# A nanobody interface on a helical DUF2513 protein

A site that mixes nonpolar side chains with hydroxyl, amide and charged groups poses a problem of balance: a binder must cover the oily surface while compensating the polar groups it takes out of water. Here, a nanobody (VHH) was mutated against such a site on a DUF2513 domain-containing protein from Peptoclostridium sp. All structures and outcomes were model predictions, not experimental results.

Target sequence: MELDIKHQVLFAIYSEYQKDIPNMQNVNFKSLDMDSLAFRVALLKLQNEGLIDGLVTCPPGTRLAEKVKALLMEGVMPTREGIEYVERKLEVARDLSGREKLKLVSDKLGRLGYEILKEFVAAQFK

Starting nanobody: QVQLVESGGGLVQPGRSLRLSCAASGYIFGLFAMAWYRQAPGKQRELVASISGSGRTKYADSVKGRFTISRDNGKNTVYLQMNSLKPEDTAVYYCNVKGTDYWGQGTQVTVSS

Predicted complex (target, then binder):
């Protein structure tokens, strides 16, 4: 149906990262039109999986409900592993400029349609 | 660099139609919700319509049934079809990536006899 929330969030962070001056506060539940809690849980999962870093979180052992209240996006960046993950999933050549990468991905998303892209991403690396 | 370029504004008589376009670049367009805002002289900027990456739409009460927002993810473009225009619709119309500080420069719509 739709690209899962975790991947949507990761690709959005990647999109912002490719700008000369990123502002990660622009990646938020409003701009992605998703449930606020689902967005925050996706961030926690992405950091736990080593695909992003810089998310301010609560101490280990804190309940999930409390963790999601204390998240700060400002310092978030994709890790090297996160960038490689996205570029492999979307077949983006590493030697392209940030602008070229964004244009390629945006064109692929527009031409393939959301449903087809979701299946393509799932099939490539799982 | 995100660029949002509006076009299609102009002067029209009441009851007529206009179609605004917003060409977008510099981000992964299909992931993000898009919005049209408007600002009349002496008034606060207001949300007119929004559309999610998957095509879900929302409208201000004042434009429901008259305006239609749509998007073409293959062309990285969002549209606002404005039918049955009224003098109260006179404003500068802005394209925005919803929930962000990414804005177009605006296009003037004037509805006047």

Numbering runs sequentially along each chain, not by an antibody scheme. Initially, binder CDR1 lay against target helix residues including F11, A12, S15, L32 and L109. CDR2 faced target E2 and D33, and CDR3 lay around target N26. Each trial added a mutation to the baseline, the best design up to that point.

## The edge of CDR1 and the CDR3 loop

Trial 1 changed G to E at position 26 in CDR1, and the predicted effect was weaker binding. The glycine had grazed target K19 and L102, whereas the glutamate found no lasting partner. Binder Y27 and F29 gained packing, but I28 lost its packing and backbone hydrogen bond with target S15, suggesting an unfavorable shift of the loop.

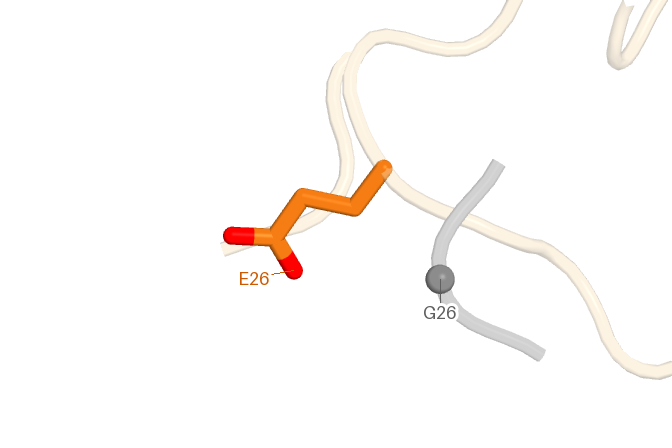
G to E at position 26, with the old side chain gray and the new one orange; target residues, blue in other close-ups, are too distant to appear. Each close-up shows one of several predicted models, with close polar atoms joined by dashes; the description keeps to bonds found in a majority of the models.

In trial 2, after K to S at position 98 in CDR3, the predicted affinity was far lower. The lysine had made only glancing contact with target K30 and S31, and the mutant could not be placed reliably. Those light contacts did not explain so large a loss.

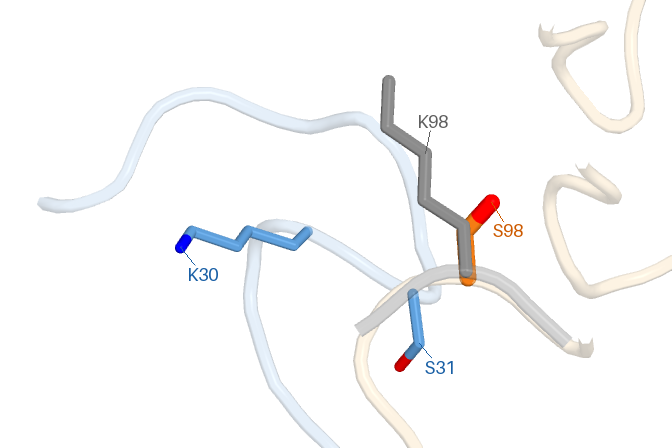
K to S at position 98, overlaid on the baseline pose beside target K30 and S31.

In trial 3, T to W at position 100 in CDR3 was predicted to favor binding. Threonine had packed against target N26; tryptophan kept that contact, hydrogen-bonded to the N26 backbone and reached target S31, as did binder V97. The broad indole ring, with its NH donor, plausibly outweighed the backbone hydrogen bonds lost by binder G99 and D101. W100 joined the baseline.

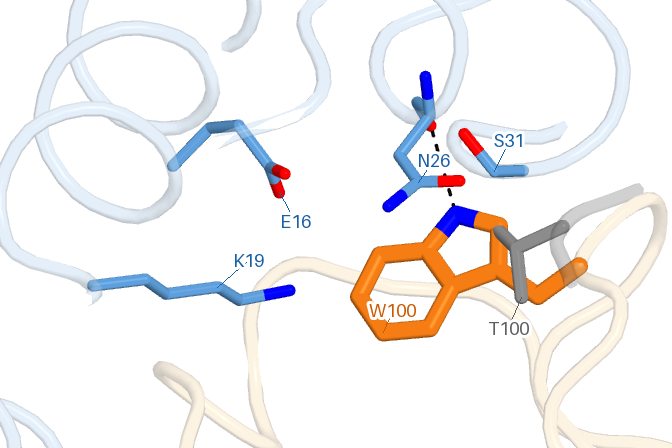
T to W at position 100, with target E16, K19, N26 and S31.

## CDR1 and the adjoining CDR2 loop

Trial 4 changed G to R at position 53 in CDR2, and the expected result was much weaker binding. Glycine had just brushed target Y114, and the mutant had no dependable docking geometry. The long side chain may have been hard to accommodate in this baseline.

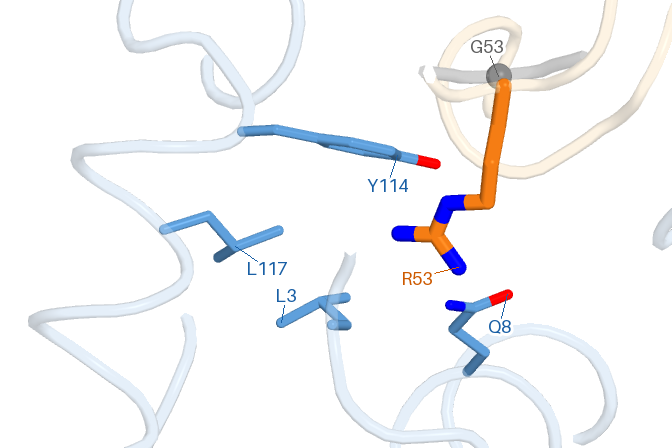
G to R at position 53, overlaid on the baseline pose near target L3, Q8, Y114 and L117.

After F to T at position 32 in CDR1, in trial 5, the computed affinity fell sharply. The phenyl ring had rested against target A12, S31 and L32, and no reliable complex emerged without it. A small, polar threonine probably could not cover that surface.

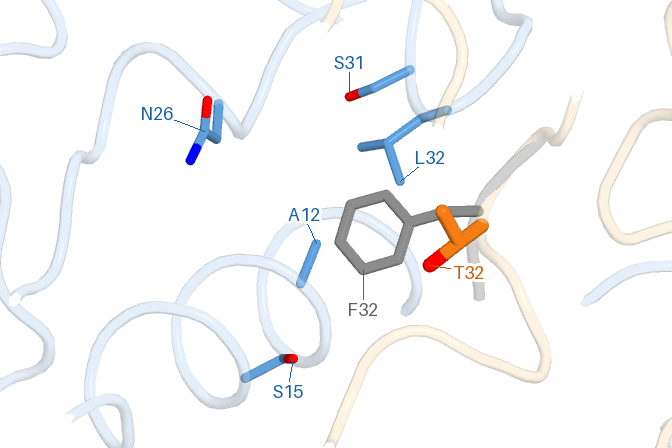
F to T at position 32, overlaid on the baseline pose with target A12, S31 and L32.

In trial 6, G to I at position 30 in CDR1 favored binding in the model. Glycine's backbone hydrogen bond to target Y114 gave way to packing against L109, G113 and Y114, apparently covering an available hydrophobic patch. Binder L31 left target L109 but gained a backbone hydrogen bond to target Q8, and framework N76 bonded to target D107. I30 was carried forward alongside W100.

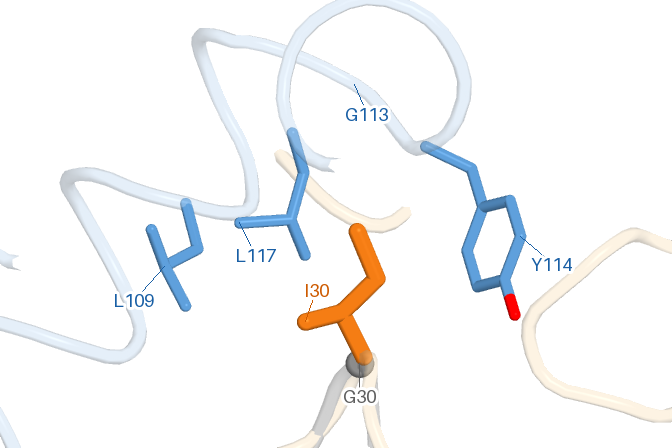
G to I at position 30, with target L109, G113, Y114 and L117.

The predicted effect of trial 7, F to S at position 32, was much weaker binding. Serine only skimmed target S31 and gave up the ring's contacts with A12 and L32. Binder F29 and L31 also lost backbone hydrogen bonds to the target, suggesting that the ring helped seat the whole loop.

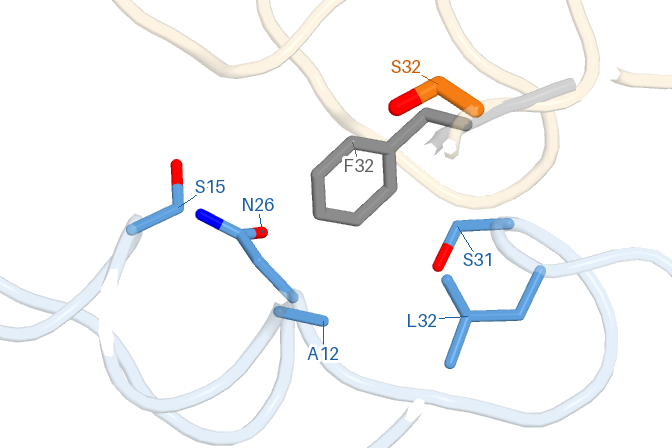
F to S at position 32, with target A12, S15, S31 and L32.

In trial 8, after L to I at position 31 in CDR1, the predicted affinity was about the same. Both isomers packed against target F11 and made the backbone hydrogen bond to Q8. Isoleucine also touched target A12, but seemingly offered equivalent nonpolar bulk, and the baseline kept leucine.

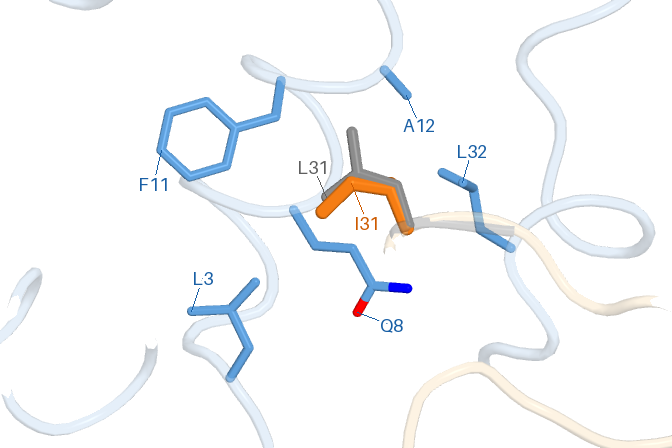
L to I at position 31, with target Q8, F11 and A12.

Trial 9 repeated G to R at position 53, now with binder I30 present, and the mutation was predicted to disfavor binding. Where glycine had scarcely met target Y114, arginine formed a salt bridge with E2 and hydrogen bonds to Q8, Y114 and the L32 backbone. However, binder F29, L31 and N76 lost hydrogen bonds to target S106, Q8 and D107, respectively. The new polar contacts may not have repaid that disruption.

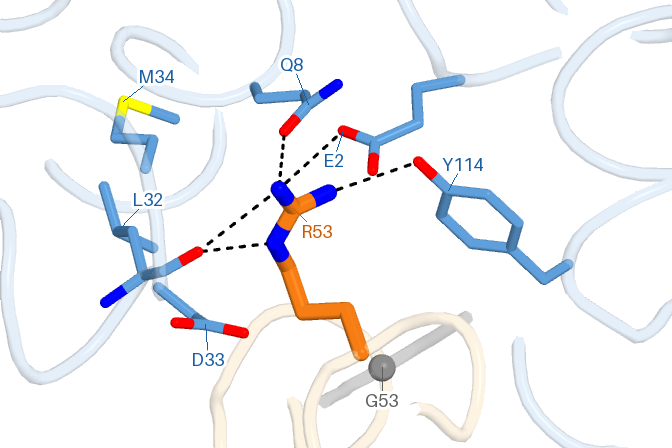
G to R at position 53, with target E2, Q8, L32 and Y114.

Trial 10 changed F to H at position 32, and binding was expected to weaken. Histidine still lay against target S31 but no longer against A12 or L32. Its smaller, more polar ring was presumably a poorer match for those aliphatic side chains.

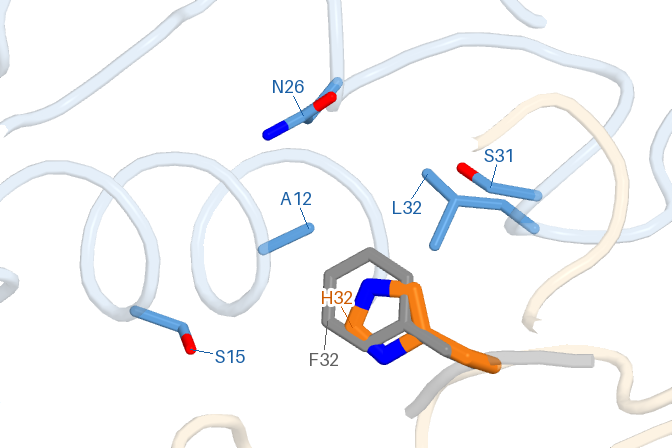
F to H at position 32, with target A12, S31 and L32.

After A to D at position 33 in CDR1, in trial 11, the modelled affinity was far lower. Alanine had shared a backbone-to-backbone hydrogen bond with target S31, whereas the mutant's placement was uncertain. A carboxylate here might have been costly to bury or repelled by nearby target D33.

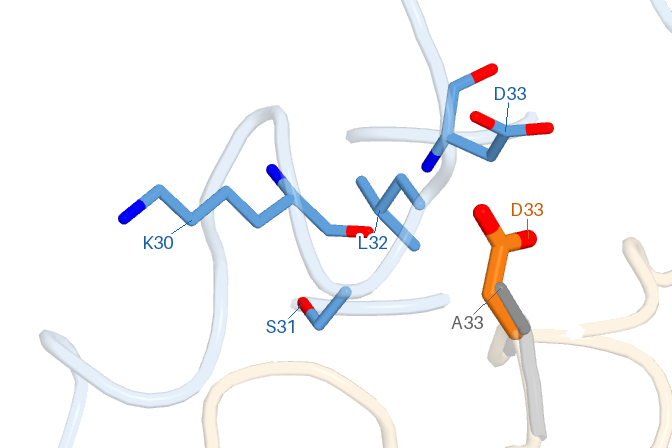
A to D at position 33, overlaid on the baseline pose with target K30, S31, L32 and D33.

## CDR1 against the target helices

In trial 12, L to F at position 31 was computed to favor binding. Phenylalanine kept leucine's contact with target F11 and extended to L109 and L117, although the backbone hydrogen bond to Q8 disappeared. Binder I28, F32 and S54 also gained packing, while I30 left target G113. The larger ring apparently spanned a nonpolar surface that leucine and isoleucine covered only partly. F31 entered the baseline with I30 and W100.

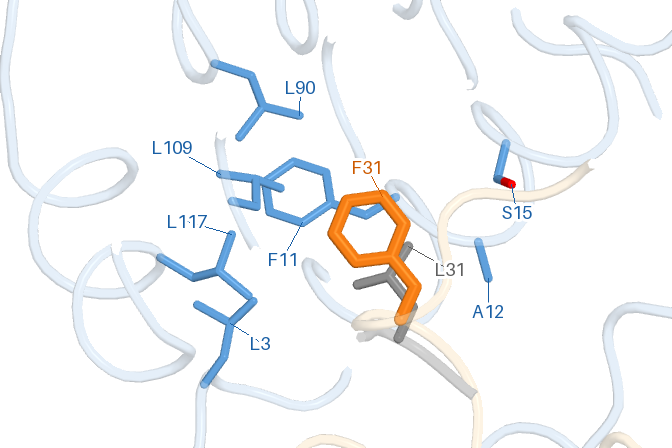
L to F at position 31, with target F11, A12, L109 and L117.

The computed effect of trial 13, F to Y at position 32, was weaker binding. Tyrosine preserved packing with target A12, S31 and L32 but not S15, and binder I28 and F29 lost their backbone hydrogen bonds to the target. Making room for the hydroxyl may have displaced the loop.

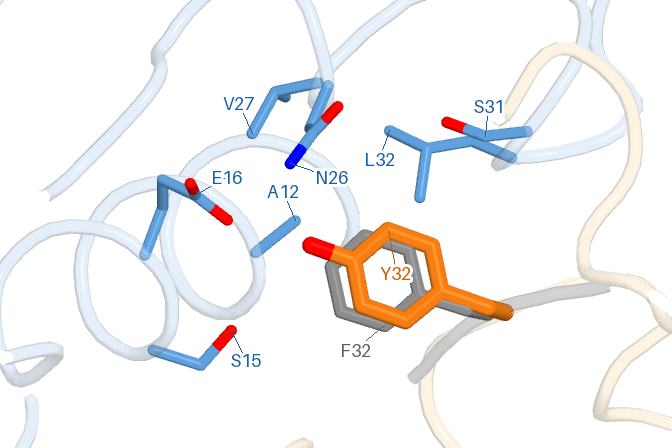
F to Y at position 32, with target A12, S15, S31 and L32.

In trial 14, after I to T at position 28 in CDR1, the predicted affinity dropped steeply. Isoleucine had nestled among target Y14, S15, L102, V105 and S106. Threonine hydrogen-bonded to S15 but packed only against S106. Since both residues are beta-branched, the loss pointed to a need for nonpolar bulk.

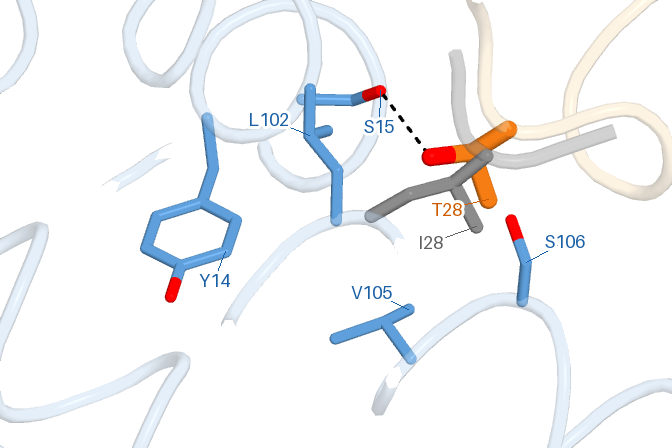
I to T at position 28, with target Y14, S15, L102, V105 and S106.

## The polar rim and the CDR1 side chains

In trial 15, K to R at position 58 in CDR2 had a roughly neutral influence on modelled binding. Either residue formed a salt bridge with target D33, so the two cations appeared interchangeable. Lysine stayed in the baseline.

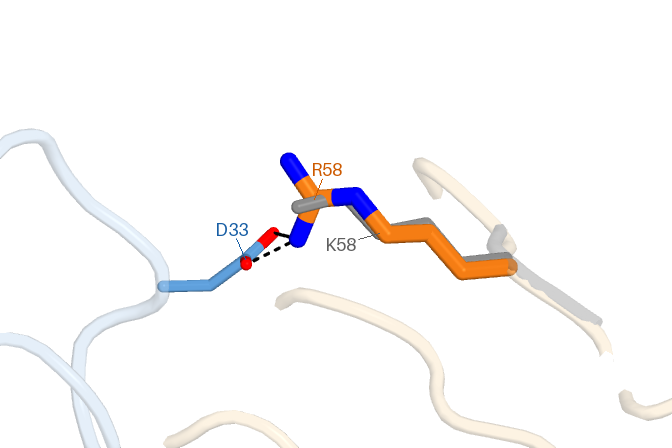
K to R at position 58, with target D33.

Trial 16 changed I to V at position 30, and the predicted effect was weaker binding. Valine retained target L109 and Y114 and also touched L117, while binder S54 lost its hydrogen bond and packing with target E2. The local contacts did not readily explain the result, although the shorter side chain may have filled the space less well.

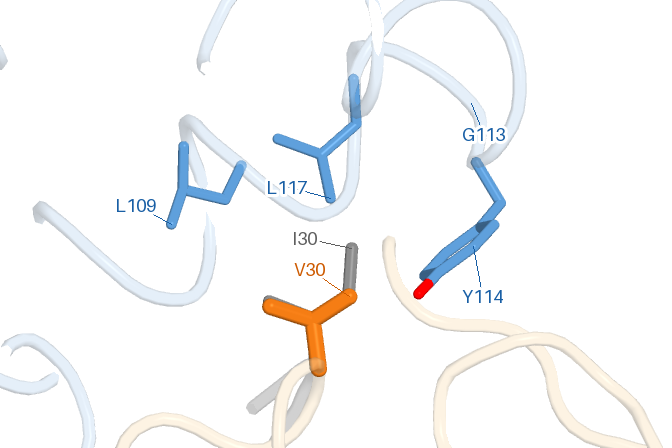
I to V at position 30, with target L109, G113, Y114 and L117.

After F to L at position 32, in trial 17, the computed affinity was much lower. Leucine held target S31 and L32 but missed A12 and S15. CDR1 contacts shifted, with binder Y27 and F29 gaining packing as I28 lost target Y14 and S15. Hydrophobicity alone seemed insufficient, as the aromatic replacements had cost less.

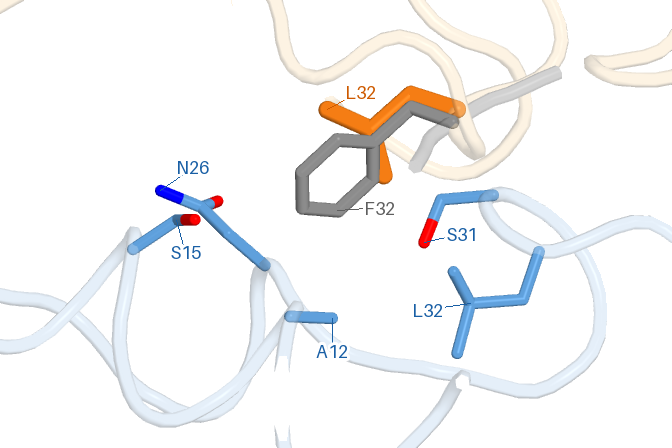
F to L at position 32, with target A12, S15, S31 and L32.

In trial 18, Y to D at position 102 in CDR3 was predicted to have little influence on binding. Tyrosine had hydrogen-bonded to target N26, whereas aspartate made no persistent contact. That bond probably contributed little, perhaps because water could replace it. The baseline kept tyrosine.

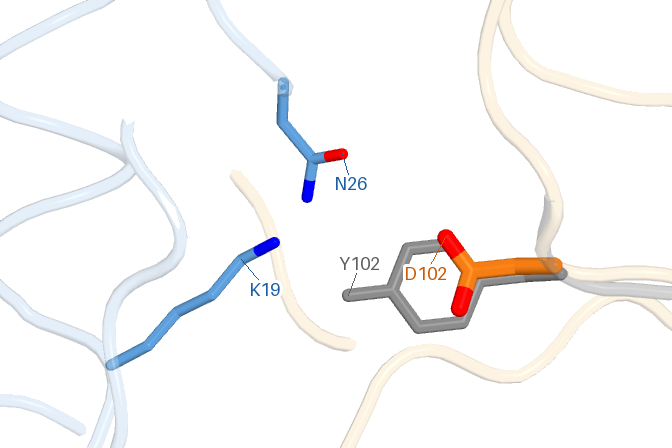
Y to D at position 102, with target K19 and N26.

The expected effect of trial 19, I to T at position 30, was far weaker binding. Threonine lost isoleucine's packing against target L109 and Y114 and found no stable substitute. Hydrogen bonds from binder F29, G74 and N76 to target S106, G110 and D107 also vanished. The similarly sized valine had cost less, suggesting that this patch tolerated a hydroxyl poorly.

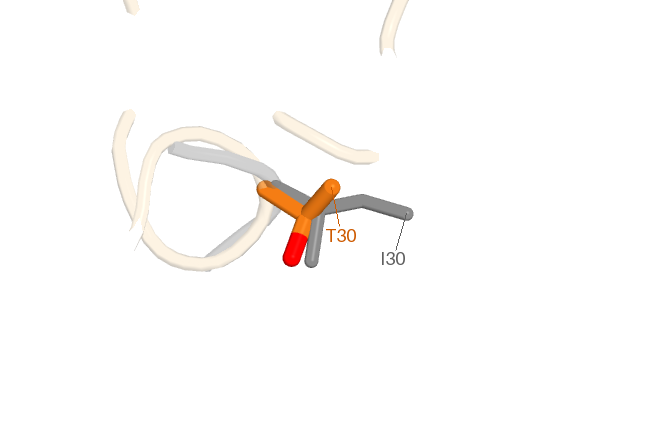
I to T at position 30, with the baseline binder overlaid on the new pose and no target residue near enough to draw.

## The interface as a whole

The best design combined T to W at position 100, G to I at position 30 and L to F at position 31. It was predicted to bind far better than the starting nanobody, and its interface was modelled with confidence.

Final nanobody: QVQLVESGGGLVQPGRSLRLSCAASGYIFIFFAMAWYRQAPGKQRELVASISGSGRTKYADSVKGRFTISRDNGKNTVYLQMNSLKPEDTAVYYCNVKGWDYWGQGTQVTVSS

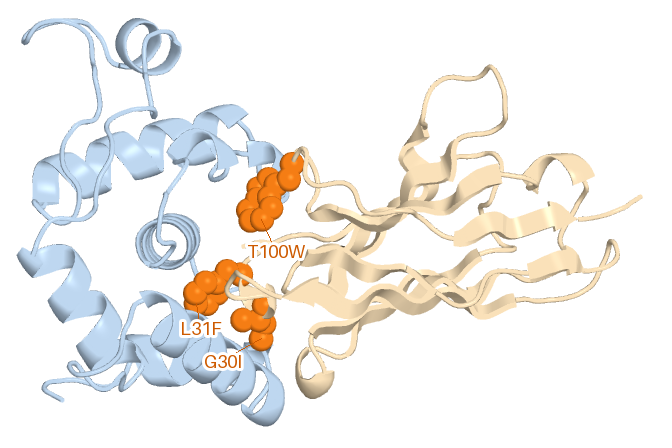
The final complex, with the target pale blue, the binder pale orange and the mutated side chains as orange spheres.

The predictions favored a hydrophobic CDR1 spread across the target helices. Isoleucine suited binder position 28, against target Y14, L102 and V105, and position 30, against target L109 and Y114. Phenylalanine suited position 31, against target F11, L109 and L117, and position 32, against target A12, S15, S31 and L32, where no tested replacement matched it.

Around this core, the predictions favored tryptophan at binder position 100, beside target N26 and S31, and lysine at 98, which joined binder R56 and K58 in salt bridges to target D33 in the final model. Position 58 accepted lysine or arginine, and 102 tolerated aspartate. The changes to avoid were smaller or more polar side chains at binder positions 28, 30 and 32, acidic residues at 26 and 33, arginine at 53 and serine at 98.